The starting design is a 68-residue helical minibinder that lays its third helix across a largely hydrophobic surface of an ArsR family transcriptional regulator from Arthrobacter. Every structure and every effect on binding described here comes from computation, not experiment.

Target sequence: MEPSILMNLPRSRILHMLVTHGPAPAPDISDALSLSAATVNRELEQLTRAGFVSASVAIPGNFDSIYASDAPQIFQEMTRVCQFLGLEL

Starting binder: DKVKIAEKIVERNEKKKDKLSEKSKKIAEKKKELVDELKEAKKEGKDDEIDDDLLLKIIILDIFIELQ

Predicted complex (target, then binder):
């Protein structure tokens, strides 16, 4: 059984913020979690590639994408994550 | 630090007391067990025993609850 990409503390903190506080641009995530811009952008790319996060189209005059969690995709993955963590639910 | 992160999650959850499905109650109970483990370590001055795996588990369970 291969581990989920959600088994990463900085990555899970970013996902948690988006799930609990709603969509946000990368700088807001960086400020809220005290993570570097490089870390946030790298982890958002990983989350987006896996389908757990999506980015909106850039708005004219604002070049920061808005990232939002994809609840159905994340929920589907949670069973794998709980099994790997030894959490029997 | 990791203790402060976990404490904020606990405070948020205690304010969101609501009626949950039976599965959601099991998830919340497991999260509470892990949070209690973290609180015991802090109370005993063993903050270095709070590892990334404990915090990761708490975060994952909190996400799971939010998606219920």
């Amino acid at each position: 059984m291969e581990p989920s990409i959600l088994m990463n503390l900085p990555r899970s903190r970013i996902l948690h913020m988006l799930v609990t506080h709603g969509p946000a641009p990368a700088p807001d995530i960086s400020d809220a979690l005290s993570l570097s811009a490089a870390t946030v952008n790298r982890e958002l790319e990983q989350l987006t590639r896996a389908g757990f996060v999506s980015a909106s189209v850039a708005i004219p005059g604002n070049f920061d994408s808005i990232y939002a969690s994809d609840a159905p995709q994340i929920f589907q993955e949670m069973t794998r994550v709980c099994q790997f963590l030894g959490l029997e639910l | 630090d990791k203790v402060k992160i976990a404490e904020k999650i606990v405070e948020r959850n205690e304010k969101k007391k609501d009626k949950l499905s039976e599965k959601s109650k099991k998830i919340a109970e497991k999260k509470k067990e892990l949070v209690d483990e973290l609180k015991e370590a802090k109370k005993e001055g063993k903050d270095d025993e709070i590892d990334d795996d404990l915090l990761l588990k708490i975060i994952i369970l909190d996400i799971f609850i939010e998606l219920q």

On binder helix 3, D52, L55 and L56 meet the target loop carrying M7 and L9. Further along, I59, D62 and I63 surround target H16, with D62 hydrogen bonding to it, while I60, F64 and L67 follow the target helix from A71 to L85. Binder helix 2 touches the target's tail at L87 and L89, and helix 1 reaches target R13 and T20. Each round mutates the parent, meaning the best binder so far.

Round 1 makes I60L, and predicted affinity is preserved. The isoleucine rests against target M78, V81 and L85, whereas leucine, which branches one carbon further out, keeps V81 and turns toward target L6 and S12. This looks like an even trade, and the parent stays.

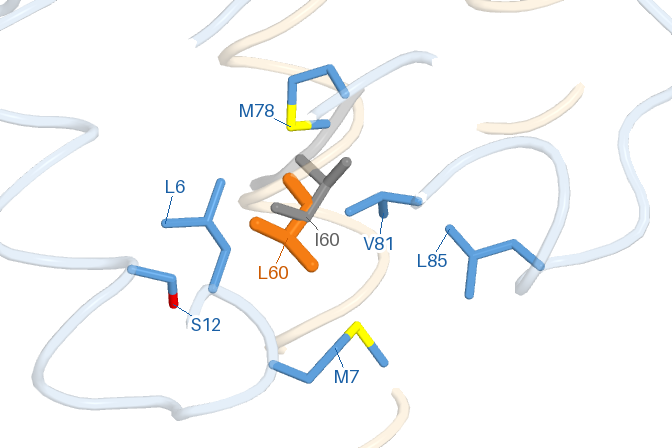
I60L near target L6, S12, M78, V81 and L85, with the old side chain gray, the new one orange and target residues blue. In every panel, a dashed line is a polar contact in that particular model; the description keeps to bonds found in a majority of the models.

When L67W is modeled in round 2, the complex is destabilized. Leucine fits against target A71, I74 and F75. Tryptophan keeps A71 and reaches target V19 but gives up the two larger hydrophobic partners, suggesting that the bulky indole cannot settle where leucine does. L67 is retained.

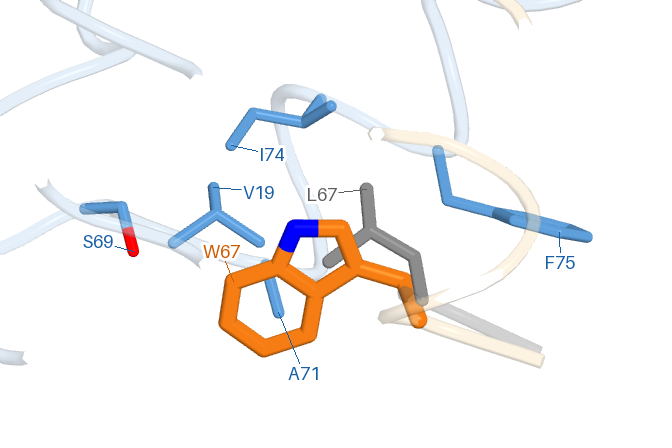
L67W beside target V19, A71, I74 and F75.

With K57R and I60L together in round 3, the modeled complex seems just as tightly bound. Arginine keeps the lysine's contact with target L85 but loses L87, and L60 lies against target L6 and V81. Binder K23 and L61 pick up target L89 and L85, respectively. The reshuffling brings no clear benefit, so the pair is not adopted.

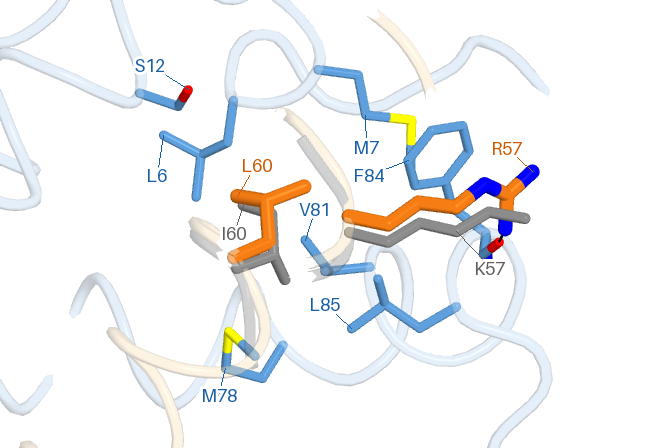
K57R and I60L with target L6, M7, M78, V81 and L85.

Round 4 is L55V, and relative to the parent, predicted binding is essentially unchanged. Both side chains touch only target L9, so the shorter valine apparently covers it about as well. The parent keeps its leucine.

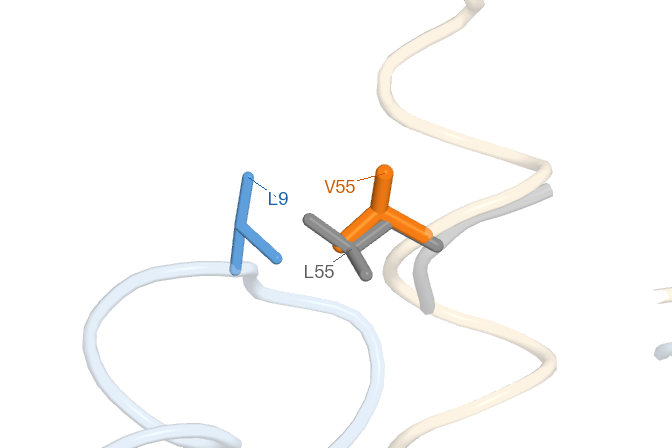
L55V next to target L9.

Where L56T is made in round 5, predicted affinity climbs. Leucine touches only target M7, while threonine contacts M7 and N8 and hydrogen bonds to the backbone of target L9. Loops often leave backbone groups free to pair, so a short polar side chain plausibly anchors this one better. Binder K57 and I60 also gain target M7, although I60 loses target L85, E66 loses target V19, and L61 moves from target L87 to L85. T56 is carried forward.

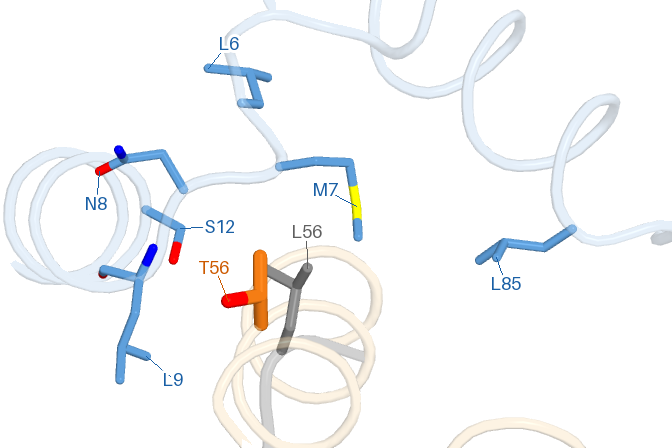
L56T alongside target M7, N8 and L9.

When I59V and I63K are modeled in round 6, the complex is strongly destabilized. In the parent, I59 touches target S12 and H16, and I63 sits against target L15, H16 and M78. The mutant cannot be placed reliably, so there are no new contacts to interpret. Burying a lysine's charge is a likely problem, but neither mutation is tested alone. Both are discarded.

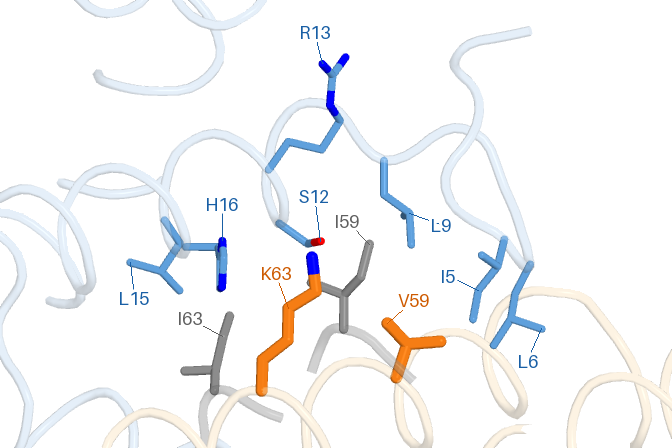
I59V and I63K with target S12, R13, L15 and H16.

With I60L in round 7, now alongside T56, the modeled complex seems more tightly bound. Leucine keeps target L6, M7 and M78 and exchanges V81 for S12, while contact with target V19 passes from binder L67 to I63. The same mutation is neutral in round 1, and the two parents differ only at position 56. Threonine may seat the target loop in a way that lets leucine bridge it to M78. L60 joins the parent.

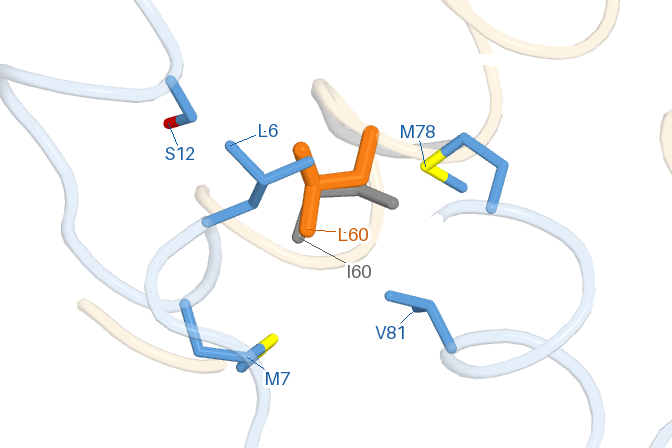
I60L among target L6, M7, S12, M78 and V81.

Round 8 is F64L, and predicted binding deteriorates sharply against the parent. The phenyl ring spans target F75, M78, T79, C82 and L89, of which leucine reaches only the first two. Binder K26, L60 and I63 each lose a contact too, though I59 gains target R13. The broad ring appears to fill a space between the target's helix and tail that leucine cannot, and F64 stays.

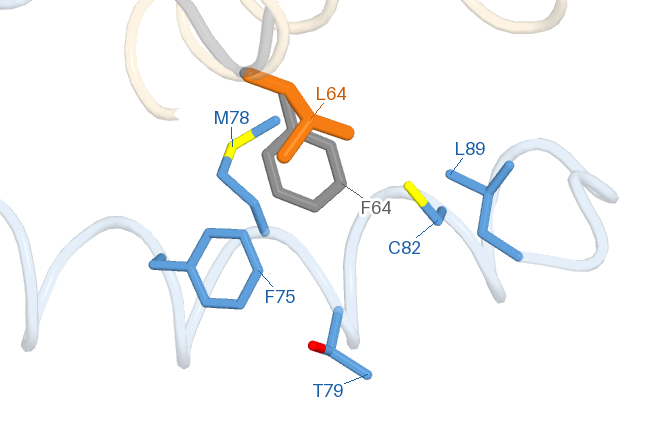
F64L facing target F75, M78, T79, C82 and L89.

Where L61P is made in round 9, predicted affinity falls steeply. Proline still touches target L85, as leucine does, but it lacks the backbone NH needed for helical hydrogen bonding. It probably distorts the middle of helix 3, which would fit the shifts nearby, including L60 losing target M78 and F64 trading target F75 for I74 and V81. The proline is dropped.

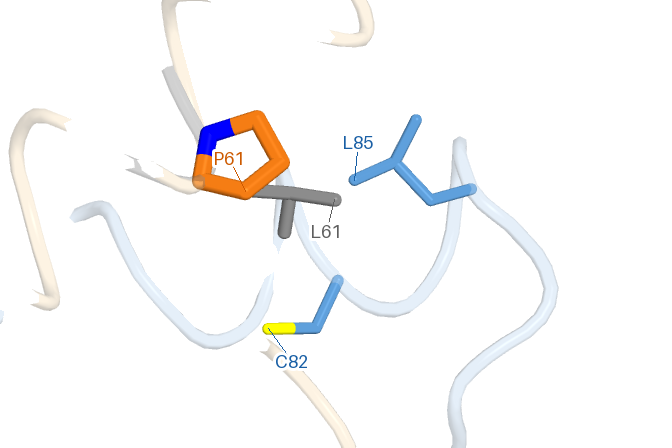
L61P near target C82 and L85.

When L61W is modeled in round 10, the complex is greatly destabilized. Tryptophan actually touches more of the target, adding C82 and L87 to L85, but binder L60 loses target S12 and I63 loses target V19. The large ring may disturb how its neighbors sit, although the contacts hardly explain the size of the penalty. L61 remains.

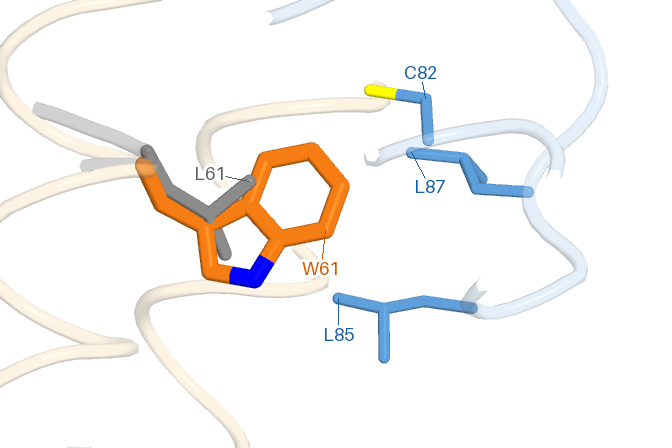
L61W with target C82, L85 and L87.

With L67H in round 11, the modeled complex seems more loosely bound. Histidine keeps target A71 and I74 and adds V19, but loses F75, and binder I27, L60 and I63 each shed a contact while F64 gains target I74 and V81. Both rings tried here give up F75, so this nonpolar patch seems better suited to leucine, which is kept.

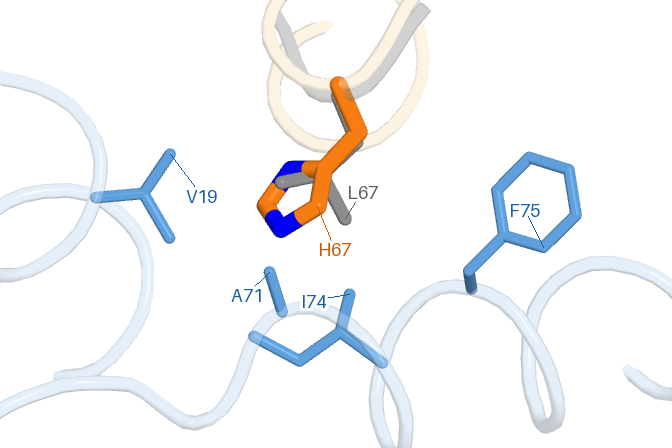
L67H beside target V19, A71, I74 and F75.

Round 12 combines A28F with F64L, and predicted binding deteriorates relative to the parent. Position 28, on binder helix 2, has no consistent target contact as either residue, while L64 again lets go of target T79, C82 and L89. The loss is milder than for F64L alone, for reasons the contacts do not reveal. Neither mutation is kept.

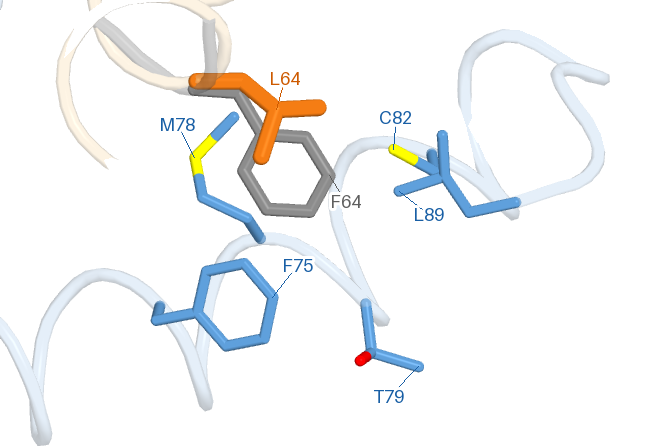
F64L shown with target F75, M78, T79, C82 and L89.

Where K23M and L60Y are made in round 13, predicted affinity drops a long way. Methionine contacts target M78 and L89, where lysine only grazes L89. Tyrosine keeps target L6, M7 and S12 and hydrogen bonds to the L6 backbone, but loses M78. Binder K26 and I27 also come off target L89, and K57 off target M7. Either mutation could be crowding its surroundings, and the new hydrogen bond does not rescue the pair. The parent stands.

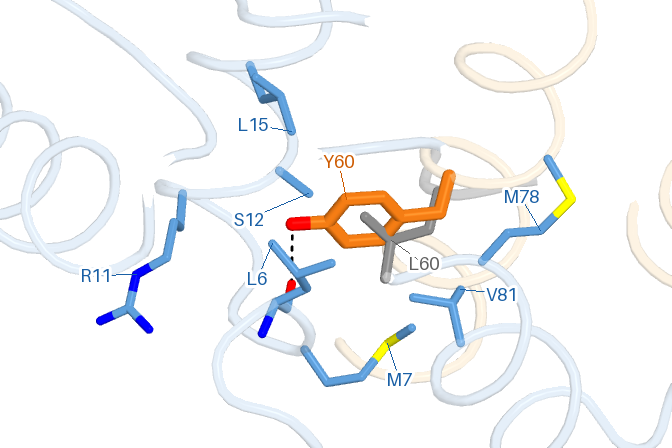
L60Y among target L6, M7, S12, M78 and V81.

When K57R is modeled alone in round 14, the complex is essentially unaffected. Lysine touches target M7 and L85, and arginine only L85. Both offer a long aliphatic stem with a positive tip, which may be why they perform alike. The parent keeps lysine.

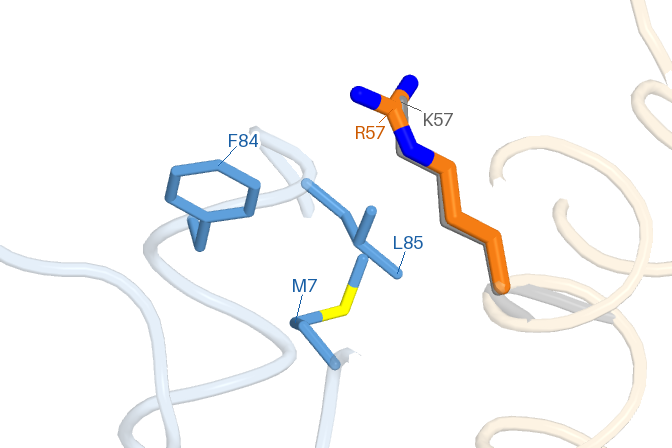
K57R near target M7, F84 and L85.

With K26M in round 15, the modeled complex seems about as tightly bound as before. Either residue lies against target L89. The lysine's methylene groups presumably already supply what methionine offers, and the mutation is not taken up.

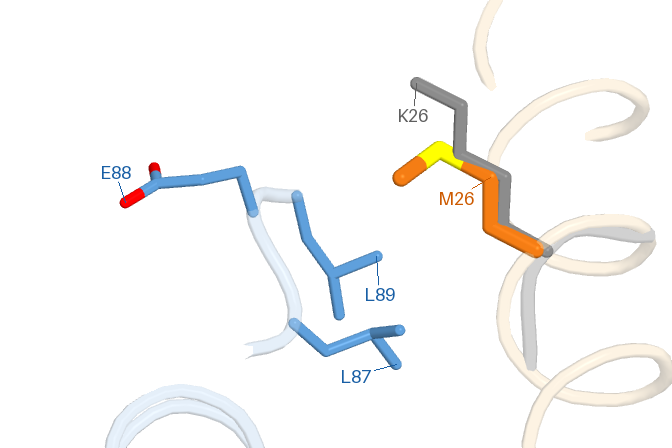
K26M next to target L87, E88 and L89.

Round 16 is K23D, and relative to the parent, predicted binding improves. Aspartate makes a definite contact with target L89, which lysine only brushes. An acid is no obvious partner for leucine, so the cause may lie within the binder, where aspartate near the start of the lysine-rich helix 2 could ease charge repulsion and steady the helix. D23 is carried forward.

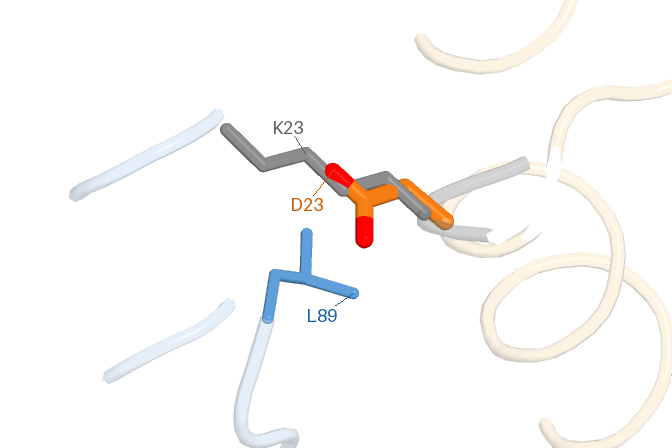
K23D beside target L89.

Where K31Q and K57R are made in round 17, predicted affinity rises. Binder position 31 has no persistent target contact before or after, and R57 again keeps target L85 while losing M7. Binder I59 gains target R13, and L67 takes over target V19 from I63. K57R is neutral on an earlier parent, but K31Q is never tested alone, so the gain belongs to the pair and its mechanism is unclear. Both enter the parent.

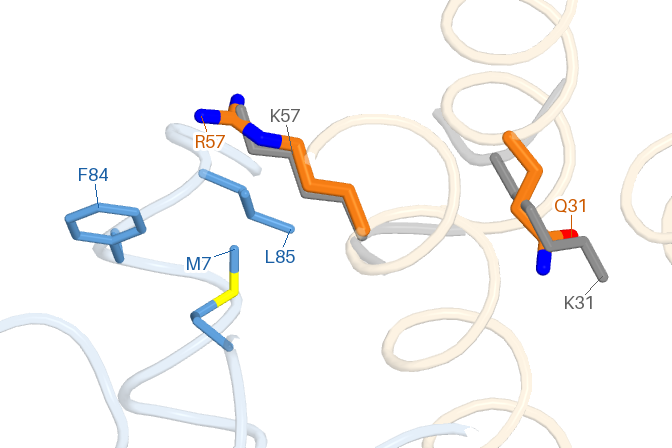
The K31Q and K57R variant, with target M7, F84 and L85.

When D51L is modeled in round 18, the complex is about as stable as the parent's. Neither side chain engages the target consistently, which probably explains why swapping a charge for a hydrophobe matters so little. D51 stays.

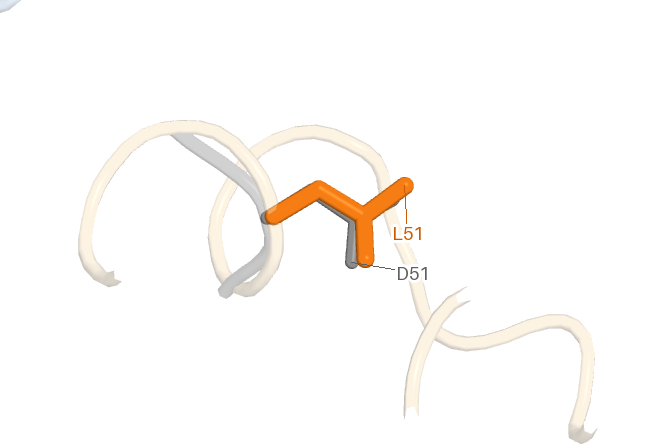
D51L, with no target residue near enough to be drawn.

With D52E in round 19, the modeled complex seems just as tightly bound. Both acids rest against target L9, and the extra methylene finds no new partner, so D52 is retained.

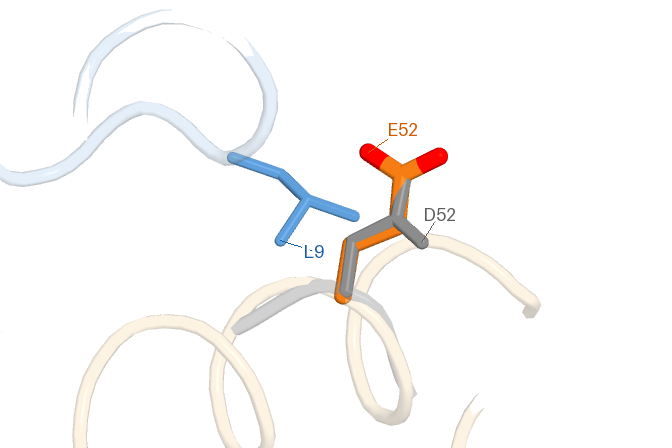
D52E next to target L9.

The best design overall is the one from round 17, carrying K23D, K31Q, L56T, K57R and I60L. It is predicted to bind far better than the start, and its interface is modeled with confidence.

Final binder: DKVKIAEKIVERNEKKKDKLSEDSKKIAEKQKELVDELKEAKKEGKDDEIDDDLLTRIILLDIFIELQ

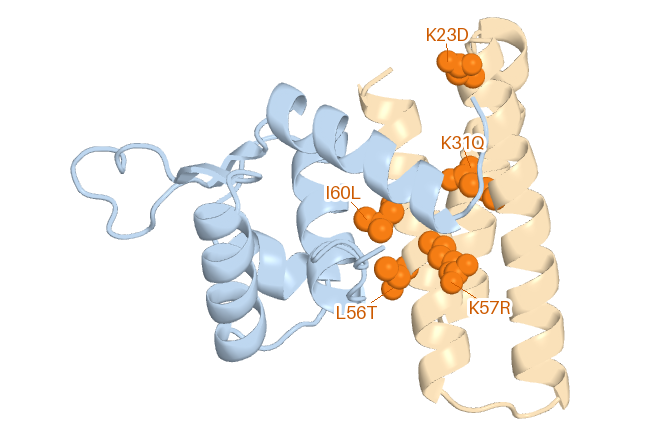
The whole final complex, with the target pale blue, the binder pale orange and side chains that differ from the start as orange spheres.

For this target, the predictions favor an unbroken binder helix with a closely fitted hydrophobic face. That means phenylalanine at 64 against target F75, M78, C82 and L89, and leucines at 61 against target L85 and at 67 against target A71, I74 and F75. At the target's L6 to L9 loop, they favor threonine at 56 for a backbone hydrogen bond, plus leucine at 60, which helps once the threonine is present. Binder I59, D62 and I63 cover target H16, though their separate contributions are untested.

Around the edge, the predictions favor aspartate at binder position 23 and the Q31 and R57 pair, and are indifferent to the swaps tried at 26, 51, 52 and 55. They argue against shrinking 64 to leucine, putting proline or tryptophan at 61, or putting tryptophan or histidine at 67, and against the pairs I59V with I63K and K23M with L60Y.